A minibinder against an archaeal dihydroneopterin aldolase/epimerase domain

The binder covers a surface formed by two stretches of the target, an archaeal dihydroneopterin aldolase/epimerase domain-containing protein. One runs from a strand through a loop to a short helix and the loop beyond it. The other comprises the end of a second helix and the proline-containing loop that follows.

Target sequence: MKWRVGLEAYEVNAVHGYYDREHEAPQPFIFTVWATLAGNGRIEALEETLNYADIQIAIDEVMHNAPQPIRLMEEMAQGIVDRLAEFAAIASLSIRIEKPNAPLPHPGGLPAIEVLWHRD

The starting design, a helical minibinder of 85 residues: GLEENYTPKQKAFQYSNKLMSKYGTTAFLAKMAEKSPEYAEAAEELMALILKLNKLGGKDPKSEEYKKVDKEIQKLGDELEKELQ

Nothing here has been measured, and both the structures and the effects on binding are computed predictions.

In the starting design, helix 1 of the binder supplies most of the interface. It runs from the target's P67, which binder Y6 and Q10 touch, past target V15 and H64 to target N13. Binder helix 2 reaches target E11, and helix 3 meets target P26. Each mutant is made from the current lead, the best design so far, and compared with it.

The first mutant carries N54→H in helix 3, where the asparagine only grazes target V15 and H23. The edit is expected to enhance affinity greatly, and this mutant becomes the current lead. The histidine packs against V15 and hydrogen-bonds to the backbone of H23. Elsewhere, the backbones of binder S21 and T26 gain hydrogen bonds to target N13 and E11 respectively, while binder L51 loses contact with target P26. The imidazole probably suits this site because it offers both a flat face for packing and a polar edge for bonding.

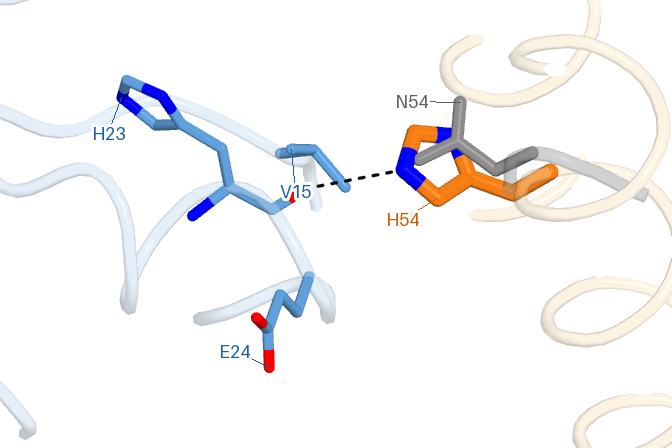
N54→H beside target V15, H23 and E24, with the old side chain in gray, the new one in orange and target residues in blue. Throughout, dashed lines are the polar contacts of just the one model drawn; the text counts only contacts that most of the models share.

The next mutant is M20→F/L51→I. In the current lead, M20 of helix 1 lies against target V15 and P26, and L51 of helix 3 against target A25. The result is a predicted gain, and both edits join H54 in the current lead. F20 keeps the methionine's partners, and I51 meets P26. A rigid ring and a branched side chain may fit this nonpolar patch more snugly, though neither edit can be credited separately.

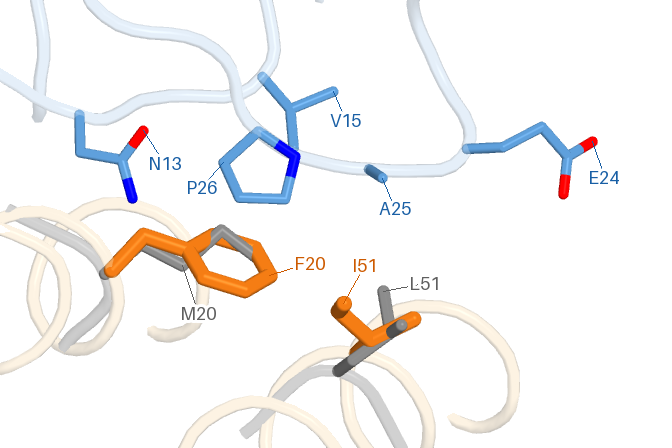
M20→F/L51→I with target V15, A25 and P26.

N17→H/T26→S changes two polar residues. Binder N17 rests on target A14 and V15 and hydrogen-bonds to the V15 backbone, while binder T26 bonds to target E11 through both backbone and side chain. The pair is predicted to be strongly deleterious. The binder can no longer be placed with confidence, so its new contacts are unknown. Histidine may be unable to reproduce the asparagine's bonding geometry, but the serine could also contribute.

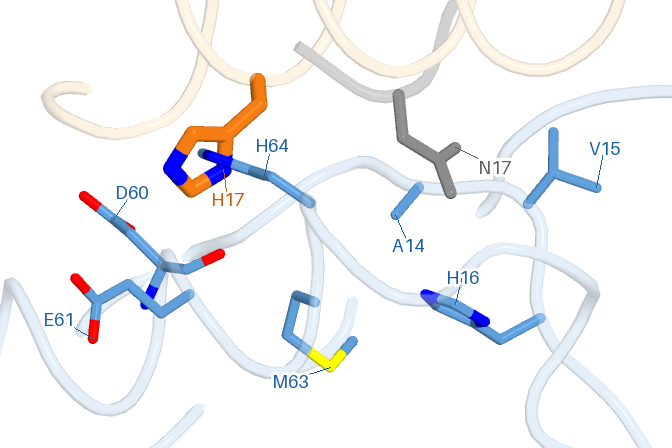
N17→H laid onto the current lead's pose, near target A14, V15 and H64.

In Q10→E/T25→N, the binder's original glutamine lies against target P67, and its loop threonine just brushes target E11. These edits are predicted to be neutral and are not kept. Both new residues make much the same contacts as the old, and binder Q14 adds one with P67. Glutamate has nearly the shape of glutamine, which may matter more than charge beside a proline ring.

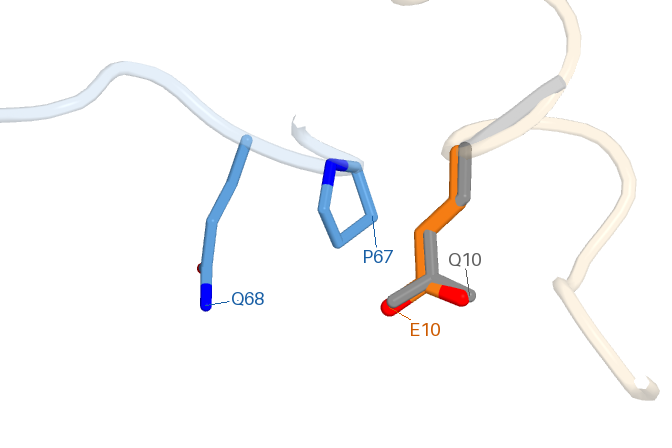
Q10→E beside target P67 and Q68.

Q10→A shortens the same P67-facing side chain to a methyl group. A large loss is predicted, and no reliable binding arrangement emerges. Since glutamate appears to be tolerated, the likely requirement is a side chain long enough to reach the proline.

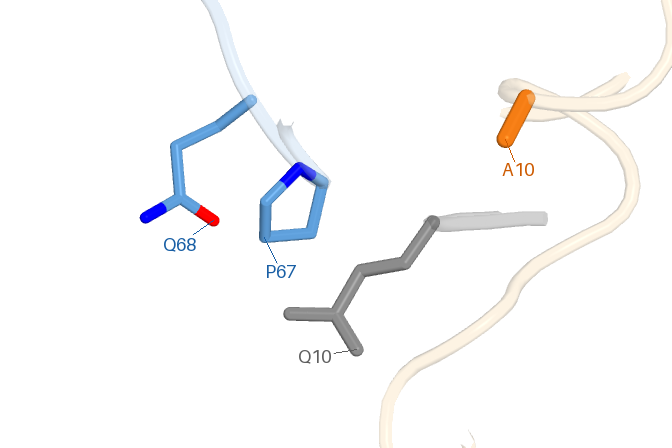
Q10→A superposed on the current lead's pose, with target P67 and Q68.

G24→N/T26→Y alters the junction of binder helices 1 and 2, where the G24 backbone hydrogen-bonds to target N13 and T26 bonds to target E11. This mutant is expected to reduce affinity. N24 only skims target N13 and P26, and Y26 finds no lasting partner, although binder Q14 picks up target P67. Losing the hydrogen bonds to the target's strand is the probable cost.

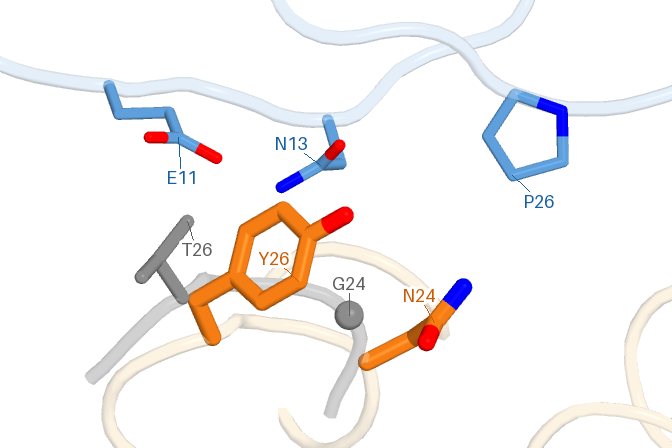
G24→N/T26→Y with target E11, N13 and P26.

F13→W/F20→R replaces both phenylalanines of helix 1. F13 bridges the two stretches of the target, touching V15 and H16 on one side and A66 through P69 on the other, and F20 covers target V15 and P26. The combination is predicted to destabilize the complex severely, and it leaves the binder's position uncertain. The indole may be too large for its site, the arginine's charge may be ill suited to a nonpolar patch, or both.

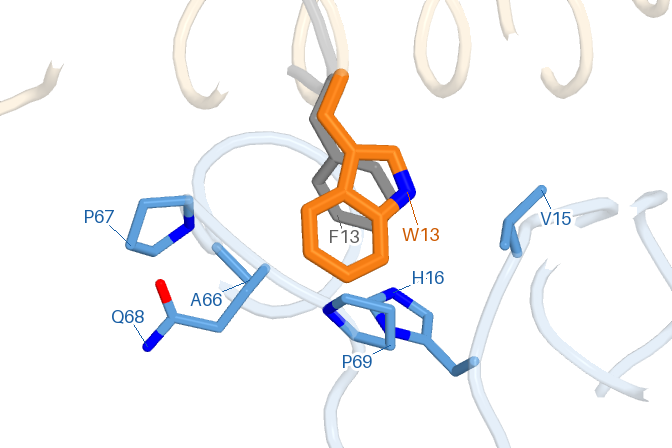
F13→W laid onto the current lead's pose, among target V15, H16 and A66 through P69.

H54→I puts an aliphatic residue in place of the binder histidine, which in the current lead touches target V15 and E24 and bonds to the backbone of target H23. The predicted loss is large. Isoleucine makes only glancing contact with V15 and H23, much as asparagine does in the starting design. Together the three residues suggest that neither polarity nor hydrophobicity is enough, and that the site needs reach combined with a hydrogen-bonding group.

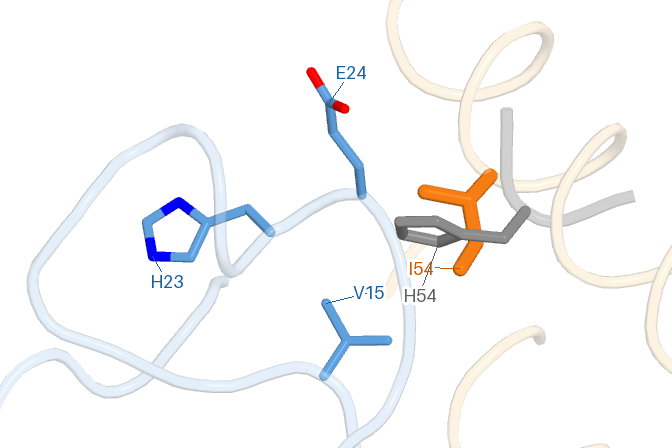
H54→I beside target V15, H23 and E24.

In Q14→I/T25→K, the binder glutamine being replaced lies against target N65 and hydrogen-bonds to its backbone, whereas the threonine hardly reaches target E11. The edits are expected to reduce affinity sharply. No trustworthy placement is found for this mutant. Isoleucine's side chain cannot form the glutamine's hydrogen bond, which is a plausible cause, though an effect of the lysine cannot be excluded.

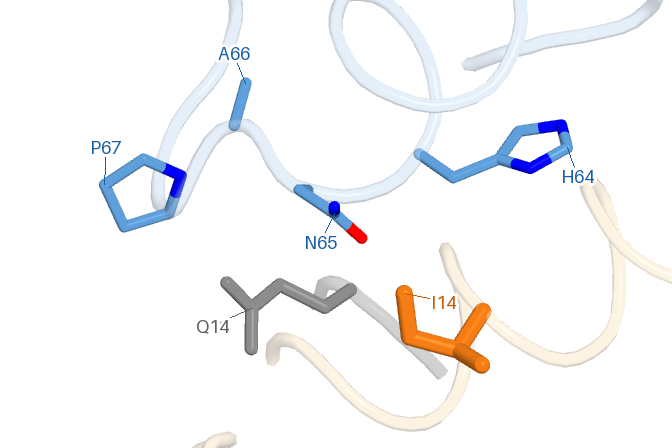
Q14→I superposed on the current lead's pose, with target H64 through P67.

F13→V/Q14→S puts smaller residues at the binder's bridging phenylalanine and at its neighbor, the partner of target N65. This is predicted to be highly deleterious. V13 retains only target P67 and Q68, while S14 packs and bonds with N65 and also bonds to the backbone of target H64. The serine's polar contacts apparently cannot make up for the lost bridge to target V15 and H16.

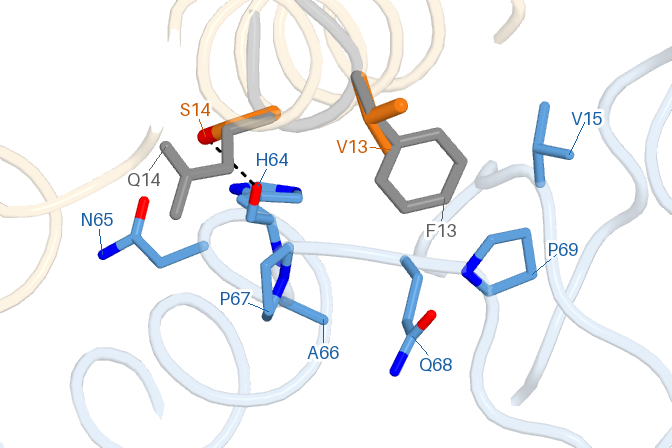
F13→V/Q14→S with target V15 and H64 through P69.

T25→S/M47→L involves two light contacts, binder T25 with target E11 and M47 of helix 3 with target N13 and P26. Affinity is expected to stay about the same, and the current lead is retained. S25 brushes E11 and N13, and L47 has no persistent contact with the target. Both positions seem peripheral enough to accept conservative changes.

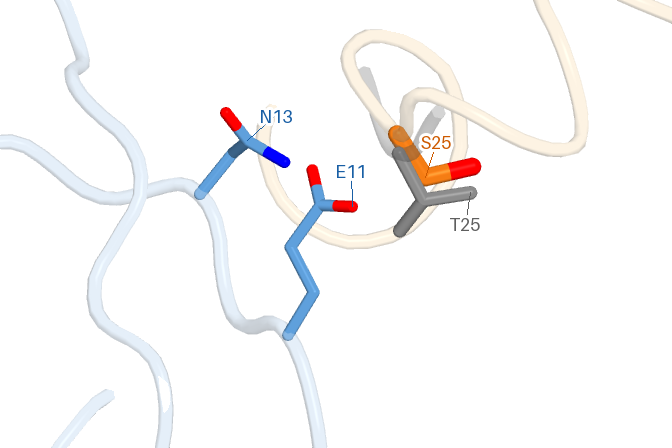
T25→S near target E11 and N13.

F13→I/S21→E pairs an edit at the bridging ring with one at binder S21, which packs and hydrogen-bonds with target H64 and shares a backbone-to-backbone bond with target N13. A large predicted loss follows, with no dependable structure for the complex. Isoleucine probably cannot span the phenylalanine's site, and glutamate may be too long for the close approach that serine allows.

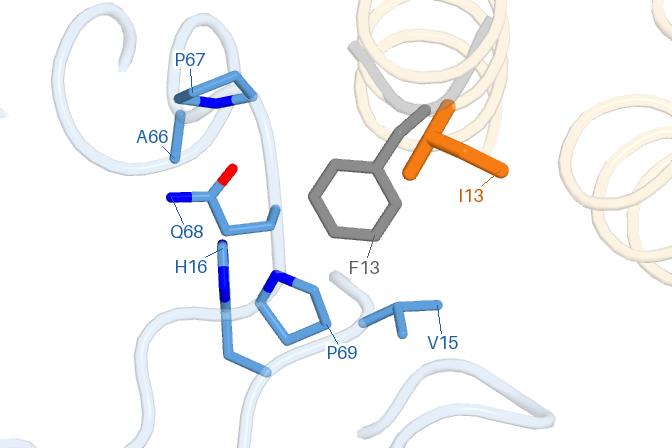
F13→I laid onto the current lead's pose, among target V15, H16 and A66 through P69.

F20→Y/G24→T adds a hydroxyl to the ring that covers target V15 and P26, and a side chain to the glycine bonded to target N13. The mutant is predicted to destabilize the complex. The contacts do not explain why: Y20 keeps both partners, T24 keeps the backbone bond and adds a side-chain bond to N13, and binder Q14 gains target P67. Both mutants that replace G24 fare worse, so the end of helix 1 may prefer glycine's backbone freedom, but neither isolates that edit.

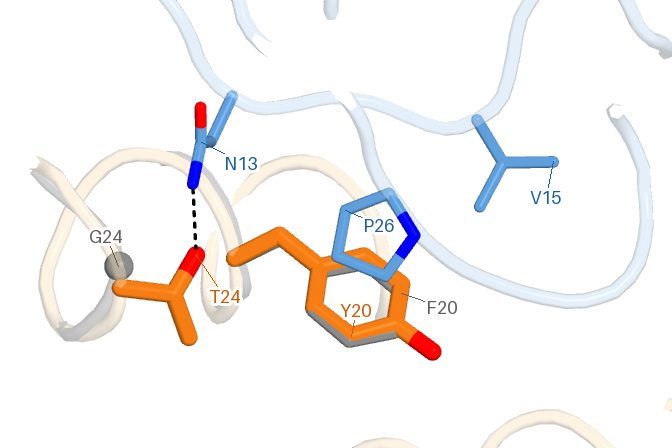
F20→Y/G24→T with target N13, V15 and P26.

N17→I/F20→T makes the binder nonpolar where it bonds to the backbone of target V15, and small and polar where it covers target V15 and P26. This exchange is expected to reduce affinity greatly. How the mutant would sit on the target is unresolved. It presumably gives up both a hydrogen bond and much of the packing around V15.

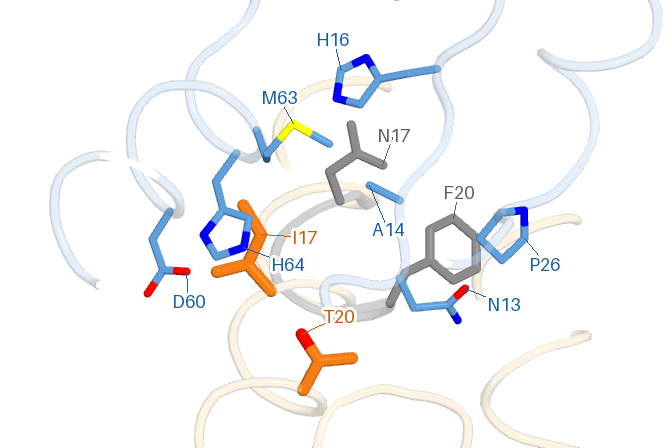
N17→I/F20→T superposed on the current lead's pose, near target A14, H16, P26 and H64.

F13→A removes only the ring that lies between target V15 and the P67 loop. It is predicted to be strongly deleterious. Alanine keeps just a faint contact with P67, and binder N17 no longer packs against V15. This single edit shows that F13 matters in its own right, perhaps partly by seating its neighbors on the target.

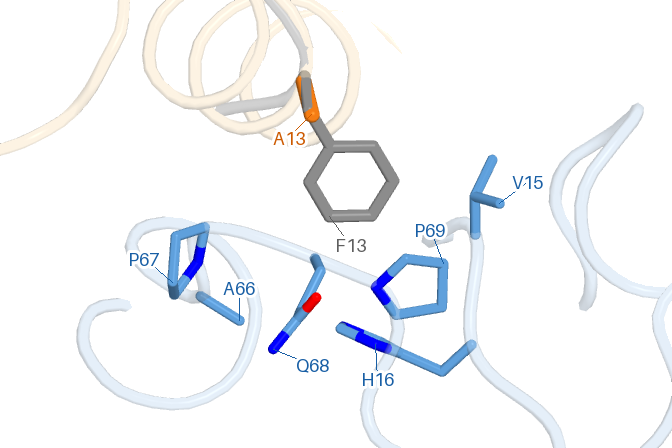
F13→A among target V15, H16 and A66 through P69.

F13→W/Q14→I enlarges that same ring and replaces the glutamine bonded to target N65. The outcome is a large predicted loss. Neither new residue holds a steady contact with the target. Each edit also occurs in another mutant with a large predicted loss, but never alone, so crowding by the indole and the missing hydrogen bond both remain possible causes.

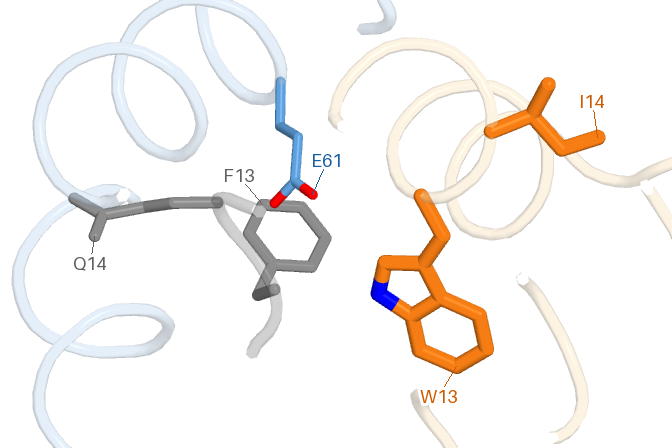
F13→W/Q14→I with target E61, the current lead being laid onto the mutant's pose.

The best design overall is M20→F/L51→I/N54→H, which has a confidently modelled interface and a large predicted gain over the start.

Its sequence: GLEENYTPKQKAFQYSNKLFSKYGTTAFLAKMAEKSPEYAEAAEELMALIIKLHKLGGKDPKSEEYKKVDKEIQKLGDELEKELQ

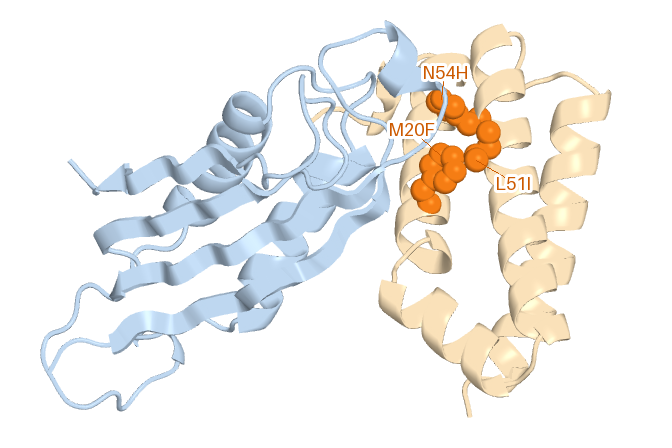
The whole final complex, with the target in pale blue, the binder in pale orange and the side chains that differ from the start as orange spheres.

The predictions favor a binder that surrounds target V15 with close packing and forms hydrogen bonds to the exposed backbone nearby. Single edits give the clearest evidence at three binder positions: phenylalanine at 13 to bridge target V15 and the P67 loop, histidine at 54 to reach V15 and the H23 backbone, and a side chain of glutamine's length at 10 to cover P67. Combined edits support binder F20 with I51 over target P26. They also argue, less directly, for keeping binder Q14 and N17 against the backbone of target N65 and V15, and the compact S21, G24 and T26 beside target H64, N13 and E11.

Binder positions 25 and 47 appear to tolerate conservative substitution. The predictions disfavor trimming the side chains at 10 and 13, exchanging hydrogen-bonding residues for aliphatic ones, and adding bulk where the binder meets the target's strand. No mutant with a larger ring at 13 or a more polar residue at 20 is favored either.